# Nanobody substitutions against a Streptomyces SCP2 domain-containing protein

Target sequence: MAVDVQKWFNEDFGAGLGRHAEEVRKVGYKYQVNITGYGGGEWWVDTSALRVEQGSPGGADVTITMDSSTFAEVYDNPSQAMTRGFFAGHIKVIGSDSGKFADLLQLAKQ

Starting nanobody: EVQLVESGGGLVQPGGSLTLSCAASGFSVSDYAMAWYRQAPGKKRELVAAIFRSWSTNYMDSVKGRFTISRDNAKNSVYLQMNSLRAEDTAVYYCARSIRYYGGLISWGQGTLVTVSS

Modelled complex:
């Protein structure tokens, strides 16, 4: 079953970050995550505030862009799919380091 | 001109070790995500290991614990330390560079052959 991008980013991701608050706060980055295509959207992820909010307020440390089908792969296997997708040109990353985002996804799914 | 030159390949016995080197010119390795790929005969080229600007690394599952990617910014070089080599590691190994602000690969080296055989 494919991941529901809207449900994940609007509900589950923030809840998952909250379950791992101490580890997540140590990341300290603000992410702008842009999912294009069907079911996509724009989300702000503040690891210091433990919040995931729809929108694009500006000032992110890392901006990550991919289509919804690529995100489905990333959701299933965050570390491997982020790396493969980046080098294949399916994932655009501007800023510090997209590798910690894969760790955040893995934590939030627990 | 952007160039990536791989070296260090050769014939090695199972269980042995090799260090592959990638000398870069025309850009600074500190500014890009860098990767090693390999291509075995009859197979598609596959990602082996990556090192990001933050020094984060990632490895394919079959090489975790055996291979280590590293970067020397002063020598403008990337390395792949390969330990506990197995026959299935036989391949041509390629060094690759990402696009700075976008994902994707911009260039490959010519490759260096690693043969693991008794």
């Amino acid at each position: 079953m494919a991941v529901d991008v809207q449900k994940w980013f609007n509900e589950d991701f923030g809840a998952g970050l909250g379950r791992h608050a101490e580890e997540v706060r140590k990341v300290g980055y603000k992410y702008q995550v842009n999912i294009t295509g069907y079911g996509g959207g724009e989300w702000w992820v503040d690891t210091s505030a433990l919040r995931v909010e729809q929108g694009s307020p500006g000032g992110a440390d890392v901006t990550i862009t991919m289509d919804s089908s690529t995100f489905a792969e990333v959701y299933d296997n965050p570390s491997q799919a982020m790396t493969r997708g980046f080098f294949a040109g399916h994932i655009k990353v501007i800023g510090s380091d997209s590798g910690k985002f894969a760790d955040l996804l893995q934590l939030a799914k627990q | 001109e952007v160039q990536l030159v791989e070296s260090g390949g050769g014939l090695v016995q199972p269980g042995g070790s090799l260090t592959l080197s990638c000398a870069a010119s025309g850009f600074s390795v500190s500014d890009y995500a860098m990767a090693w790929y390999r291509q075995a005969p009859g197979k598609k080229r596959e990602l082996v290991a990556a090192i990001f600007r933050s020094w984060s690394t990632n490895y394919m599952d079959s090489v975790k614990g055996r291979f280590t990617i590293s970067r020397d910014n002063a020598k403008n070089s990337v390395y792949l330390q390969m330990n506990s080599l197995r026959a299935e590691d036989t391949a041509v190994y390629y060094c690759a560079r990402s696009i700075r602000y976008y994902g994707g690969l911009i260039s490959w080296g010519q490759g260096t052959l690693v043969t693991v055989s008794s």

The site on this SCP2 domain-containing protein comprised a helical stretch bearing S79, Q80, T83, R84, F86 and F87, and a neighbouring strand, K92 to I94. The starting binder surrounded target F87 with A33, A35, A50, F52, S98 and L105, drawn from all three CDR loops, while framework L47 rested against target T83 and R84.

Structures and changes in binding were all predicted; none was measured. Numbering runs sequentially along each chain, without an antibody scheme. Each trial modified the incumbent, the best design up to that point.

## Trial 1

The binder received S56->N in CDR2 and Y101->G in CDR3. S56 had hydrogen-bonded to target D97, and Y101 had grazed target V93 and I94.

The variant ranked about level with the start and was not kept. N56 only brushed target G99 and K100, and hydrogen bonds from binder R53 to target G95 and binder N58 to target S79 disappeared. These polar contacts may have mattered little, or their loss was offset.

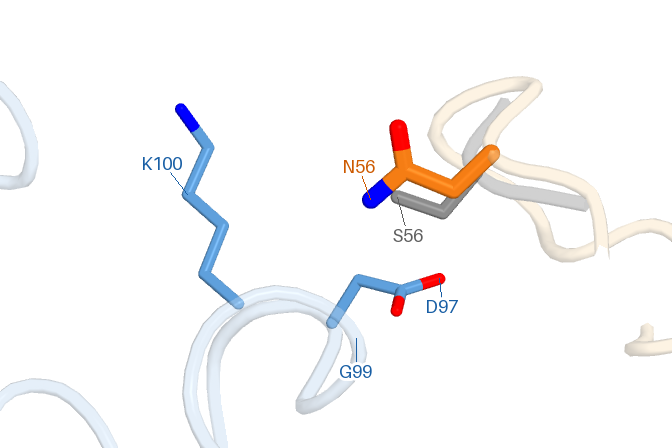
S56->N near target D97, G99 and K100, with the old side chain gray, the new one orange and target residues blue. The close-ups each come from a single predicted structure, whose polar contacts are dashed; the text counts only contacts that most of the models share.

## Trial 2

Y59->N and Y102->D replaced two binder tyrosines. The first had lightly touched target Q80, and the second had lain against target K92.

The predicted effect was positive, and both were carried forward. The backbones of binder N59 and D61 hydrogen-bonded to Q80, binder M60 replaced N58 in packing against target T83, and D102 made only glancing contacts. Closer engagement of the helix, or an acid near the lysine, may have helped.

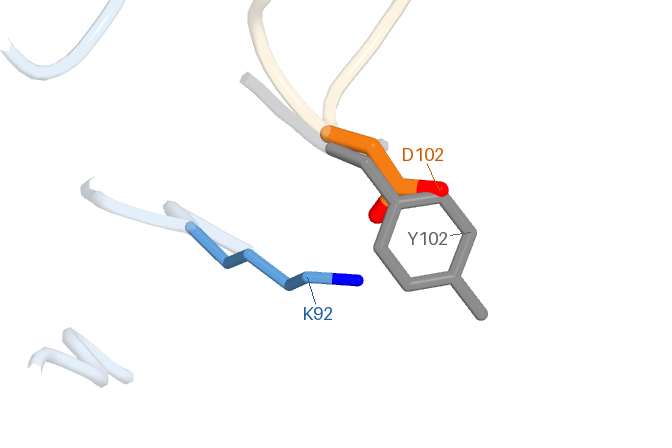
Y102->D beside target K92.

## Trial 3

A33->L enlarged a CDR1 alanine that sat against target F86 and F87.

The variant ranked far worse and was dropped. It could not be placed reliably on the target, possibly because leucine was too bulky for the space beside the two rings.

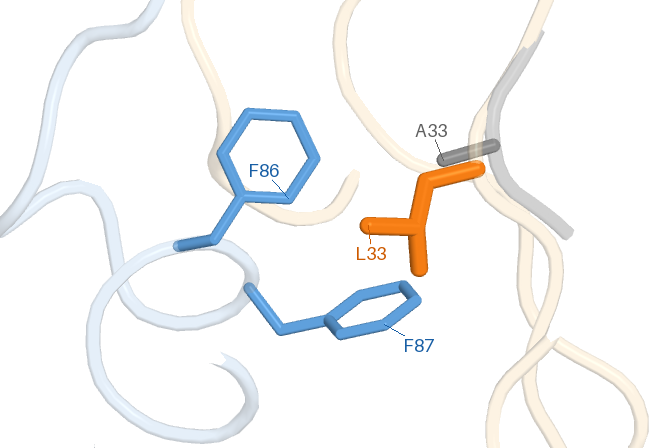
A33->L with target F86 and F87.

## Trial 4

S98->L and I106->L put two leucines into CDR3. S98 had packed against target F86 and F87, whereas I106 had no consistent partner.

Binding was predicted to be much weaker, so the incumbent stayed. No dependable complex emerged to explain why, and the result spoke only for this pair in this sequence background.

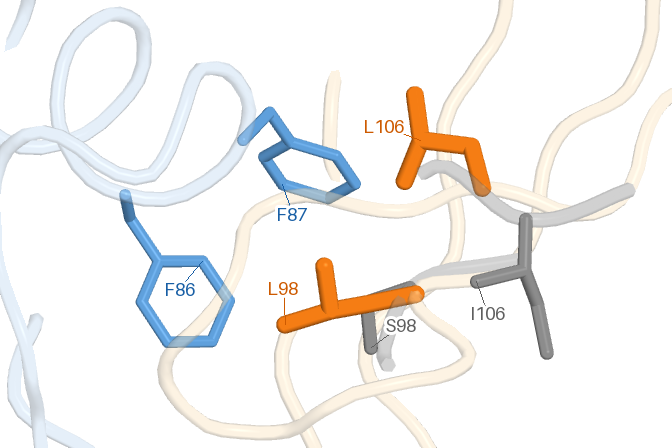
S98->L and I106->L with target F86 and F87.

## Trial 5

M34->S shortened a CDR1 residue in marginal contact with target F87.

The predicted effect was neutral, and the substitution was set aside. Serine grazed F87 just as methionine had, suggesting that the long side chain added little to the interface.

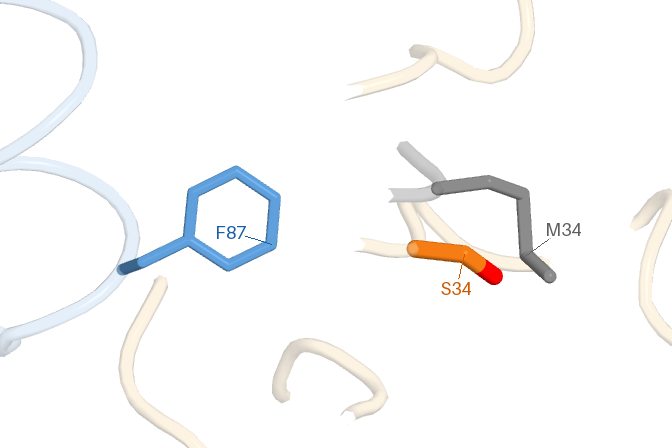
M34->S near target F87.

## Trial 6

A33->P placed a proline where the binder's alanine met target F86 and F87.

The ranking hardly moved, and alanine stayed. Proline kept both contacts, probably because its compact ring needed less room than leucine.

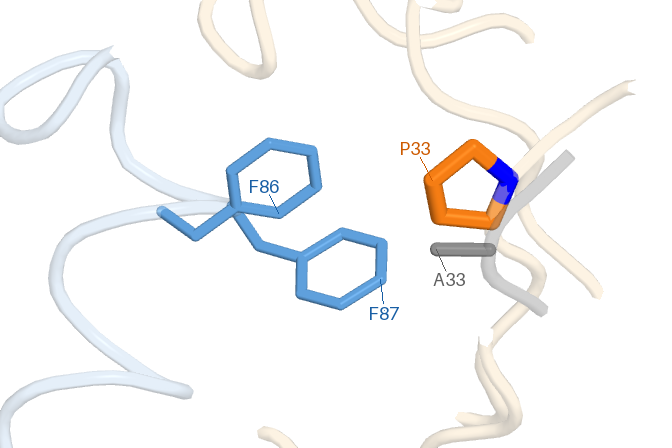
A33->P beside target F86 and F87.

## Trial 7

This trial combined M34->S, Y101->S and I106->L. M34 had skimmed target F87, Y101 had skimmed target F86, V93 and I94, and I106 had made no lasting contact.

The variant ranked better and became the incumbent. L106 packed against F87, and binder D102 formed a backbone-to-backbone hydrogen bond with target V93. These gains plausibly outweighed binder S98 losing its packing on F86 and binder R100 approaching the similarly charged target K92. M34->S had been neutral alone, which pointed toward the CDR3 pair without separating them.

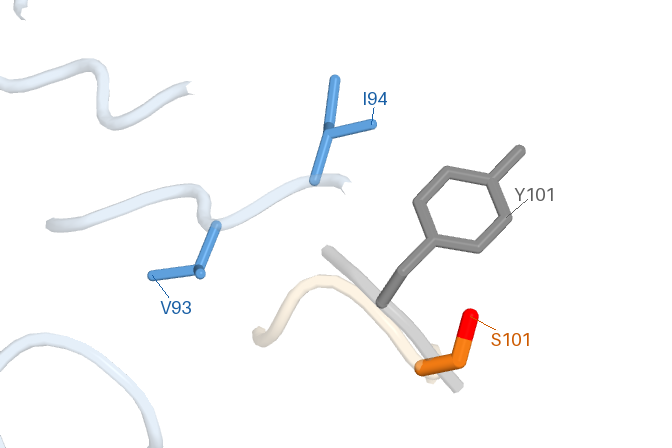
Y101->S near target V93 and I94.

## Trial 8

A33->V, R100->M and L106->M were made together. A33 had contacted target F86 and F87, R100 had sat near target K92, and L106 had leaned on F87.

The predicted effect was strongly negative, with no trustworthy binding geometry, and none was kept. Any relief of charge repulsion was apparently overwhelmed. Branched valine may have crowded the rings, though neither methionine could be excluded as a cause.

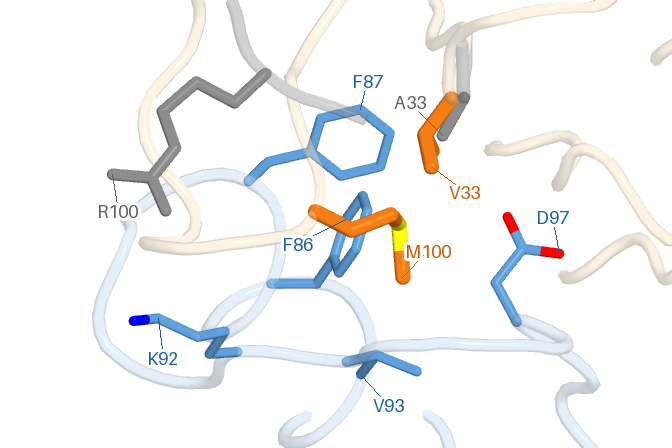
R100->M and A33->V overlaid on the incumbent's pose, with target F86, F87, K92, V93 and D97.

## Trial 9

The substitutions were A50->L, R53->T and D102->S. A50 had packed against target F87, R53 had brushed target G95, and D102 had paired its backbone with target V93.

This variant was predicted to bind far more weakly and was discarded. Its placement was uncertain. Crowding of F87 by leucine was one plausible cause among the three changes.

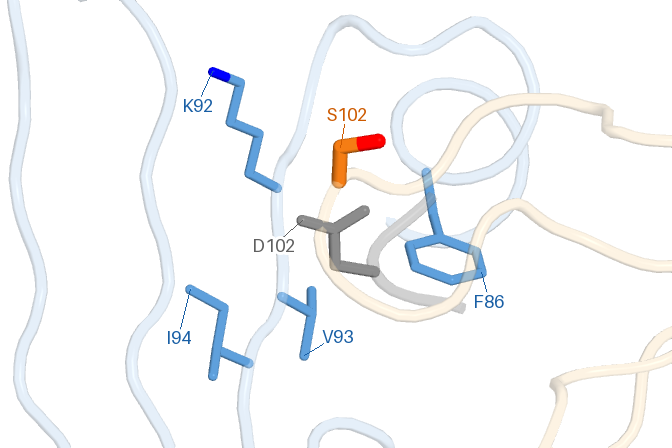
D102->S with target F86, K92, V93 and I94.

## Trial 10

A35->F introduced an aromatic ring at a CDR1 position that abutted target F87.

It ranked far below the incumbent, which was retained. No convincing complex was modelled, most likely because the new ring claimed space that alanine had left for F87.

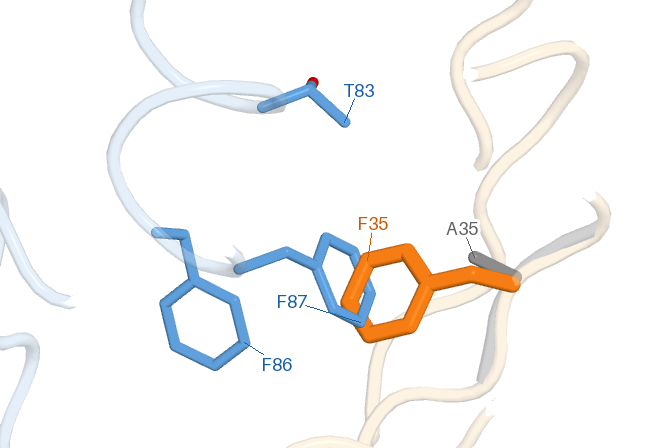
A35->F overlaid on the incumbent's pose, with target T83, F86 and F87.

## Trial 11

G104->V and L105->W enlarged adjacent CDR3 residues. G104 had shared a backbone hydrogen bond with target F86, while L105 by then only grazed target F87.

The pair had a large negative predicted effect and was rejected. The binder found no well-defined position. Valine may have disfavored a backbone shape open to glycine, or tryptophan may not have fitted.

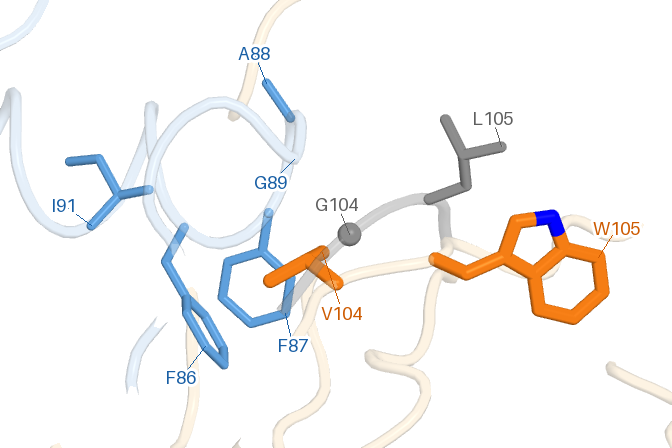
G104->V and L105->W with target F86, F87, A88, G89 and I91.

## Trial 12

S98->L was tried alone, at a CDR3 serine resting on target F87.

The variant was predicted to bind more tightly and took over as incumbent. Leucine reached both target F86 and F87, probably burying more nonpolar surface. Binder N58 regained packing on target T83, while binder A33 lost its packing on F86 and binder S54 its hydrogen bond to target D97.

The design now held both leucines that had fared badly in trial 4. The serines since introduced at binder positions 34 and 101 may have let the loops accommodate them.

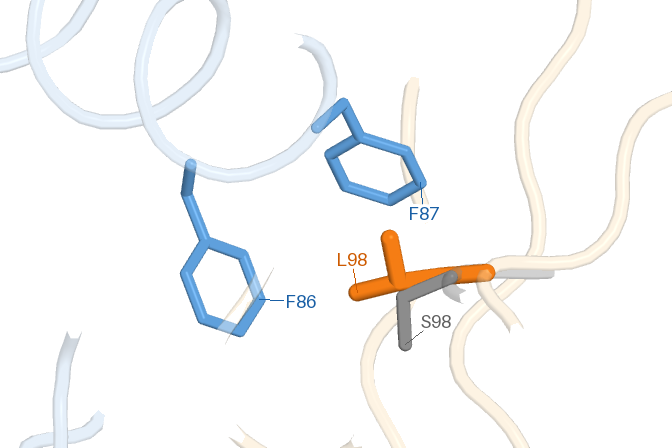
S98->L beside target F86 and F87.

## Trial 13

D31->S and A33->P both altered CDR1. D31 had no regular target contact, and A33 lay against target F87.

The variant ranked worse and was not adopted. S31 still lacked a partner and P33 still met F87, so the contacts did not explain the decline.

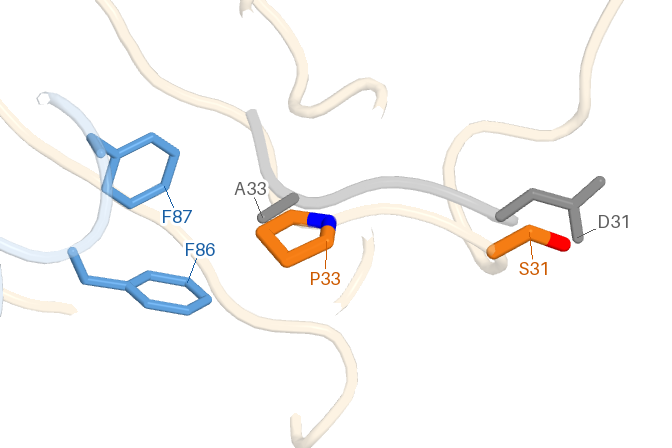
A33->P and D31->S with target F86 and F87.

## Trial 14

A33->P was paired with L105->P. A33 had packed against target F87, which L105 touched only lightly.

Predicted binding was essentially unchanged, leaving the incumbent in place. P33 contacted target F86 as well as F87, P105 had no stable contact, and the backbone of binder G104 gained a hydrogen bond to target K92. The added contacts brought no evident net benefit.

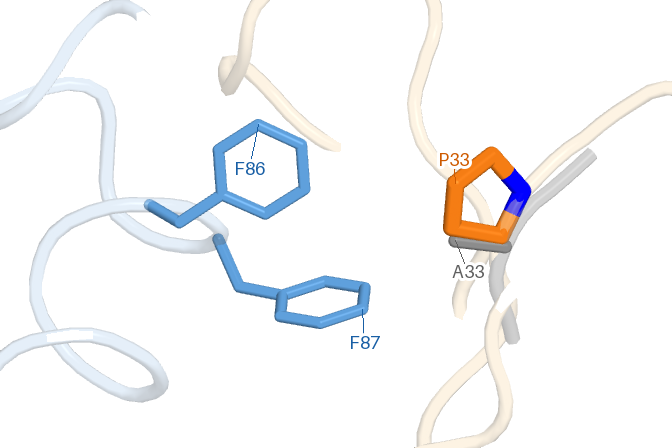
A33->P with target F86 and F87.

## Trial 15

N59->Q accompanied L105->P. In the incumbent, N59 no longer contacted the target consistently, and L105 skimmed target F87.

The predicted effect was positive, and both were kept. The Q59 backbone hydrogen-bonded to target Q80, and binder G104 again bonded to target K92, although binder N58 lost its packing on target T83. Proline may have shaped CDR3 for the K92 bond. Comparison with trial 14 suggested that glutamine contributed, but that variant also differed at position 33.

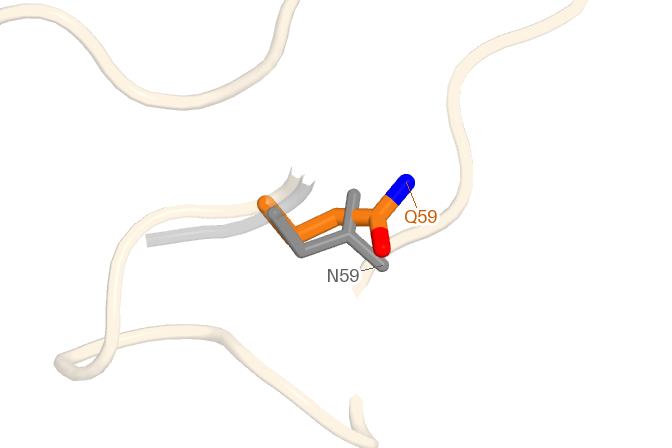
N59->Q, with no target residue close enough to be drawn.

## Trial 16

G104->P replaced the CDR3 glycine whose backbone bonded to target F86 and K92.

The variant ranked much worse, lacked a credible bound arrangement and was dropped. Proline has no backbone NH to donate and restricts backbone angles, so it probably disrupted those bonds or the loop shape supporting them.

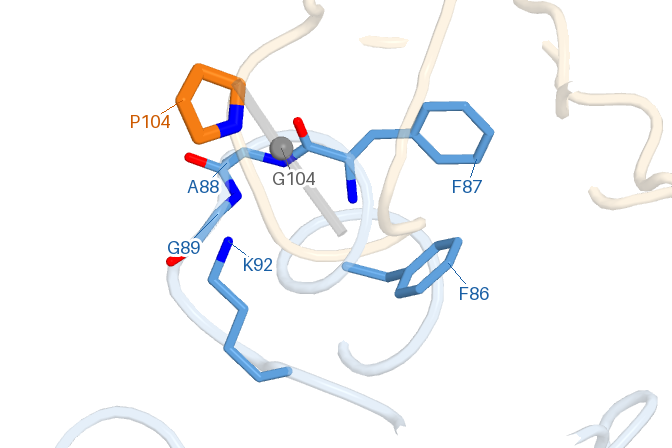
G104->P overlaid on the incumbent's pose, with target F86, F87, A88, G89 and K92.

## Trial 17

A33->D changed a binder residue touching target F87, and I51->L changed a CDR2 residue without a persistent target contact.

The variant ranked alongside the incumbent and did not replace it. D33 still packed against F87, and L51 gained no partner. Position 33 thus appeared to tolerate a short charged side chain, at least in this background.

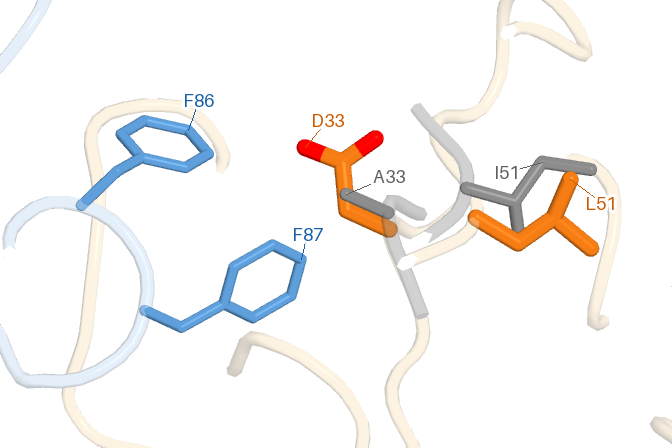
A33->D and I51->L with target F86 and F87.

## Trial 18

S34->L and L98->Y added bulk to CDR1 and CDR3. S34 had brushed target F87, and L98 had nestled against target F86 and F87.

Much weaker binding was predicted, and the incumbent stood. No reliable complex was obtained. Tyrosine may have been too large beside the rings, or leucine at 34 may have removed room that the loops needed.

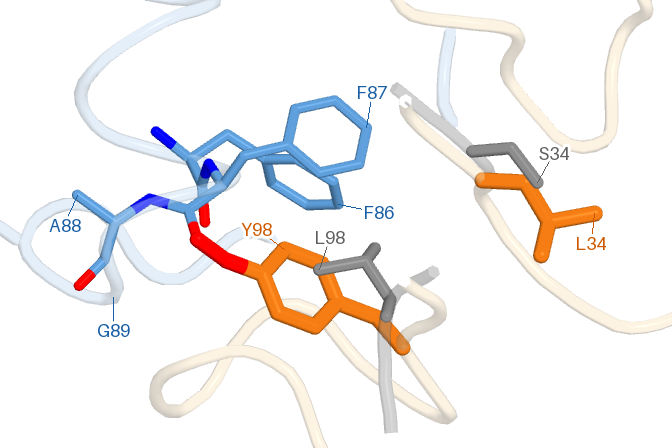
L98->Y and S34->L with target F86, F87, A88 and G89.

## The resulting design

The best design came from trial 15: EVQLVESGGGLVQPGGSLTLSCAASGFSVSDYASAWYRQAPGKKRELVAAIFRSWSTNQMDSVKGRFTISRDNAKNSVYLQMNSLRAEDTAVYYCARLIRSDGGPLSWGQGTLVTVSS

It carried M34->S, Y59->Q, S98->L, Y101->S, Y102->D, L105->P and I106->L. It ranked far better than the start, and its interface was predicted with moderate confidence.

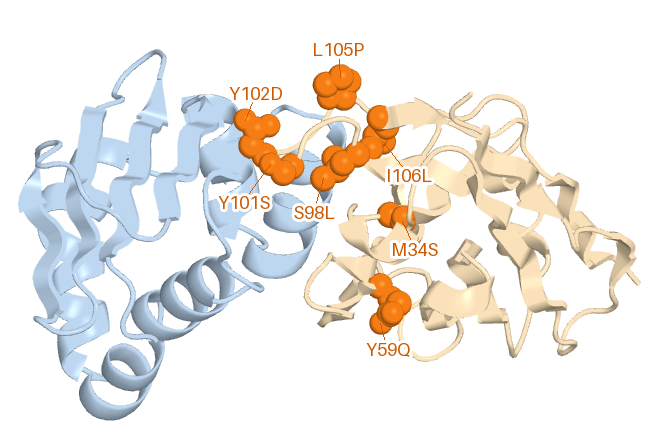
The final complex, with the target pale blue, the binder pale orange and side chains differing from the start as orange spheres.

## What the predictions favored

The predictions favored a snug nonpolar pocket around target F86 and F87. Binder F52 and L98 met both rings, while L106 and small residues at 33, 35 and 50 enclosed F87. The leucines at 98 and 106 were favored together only once serines occupied 34 and 101.

Around that core, binder L47 and M60 supplied hydrophobic packing on target T83 and R84, and binder N58 offered hydrogen bonds to target S79 and T83. Many other bonds used the binder's backbone: Q59 and D61 to target Q80, D102 to target V93, and G104 to target F86 and K92. Loop shape therefore seemed important, with glycine preferred at 104.

The clearest things to avoid in the binder were leucine at 33, phenylalanine at 35 and proline at 104. Leucine at 50, tyrosine at 98 and valine at 33 or 104 were also suspect, though tested only in combinations. Overall, the predictions favored leaving room for the target's two rings and covering them with medium-sized aliphatic side chains from CDR3.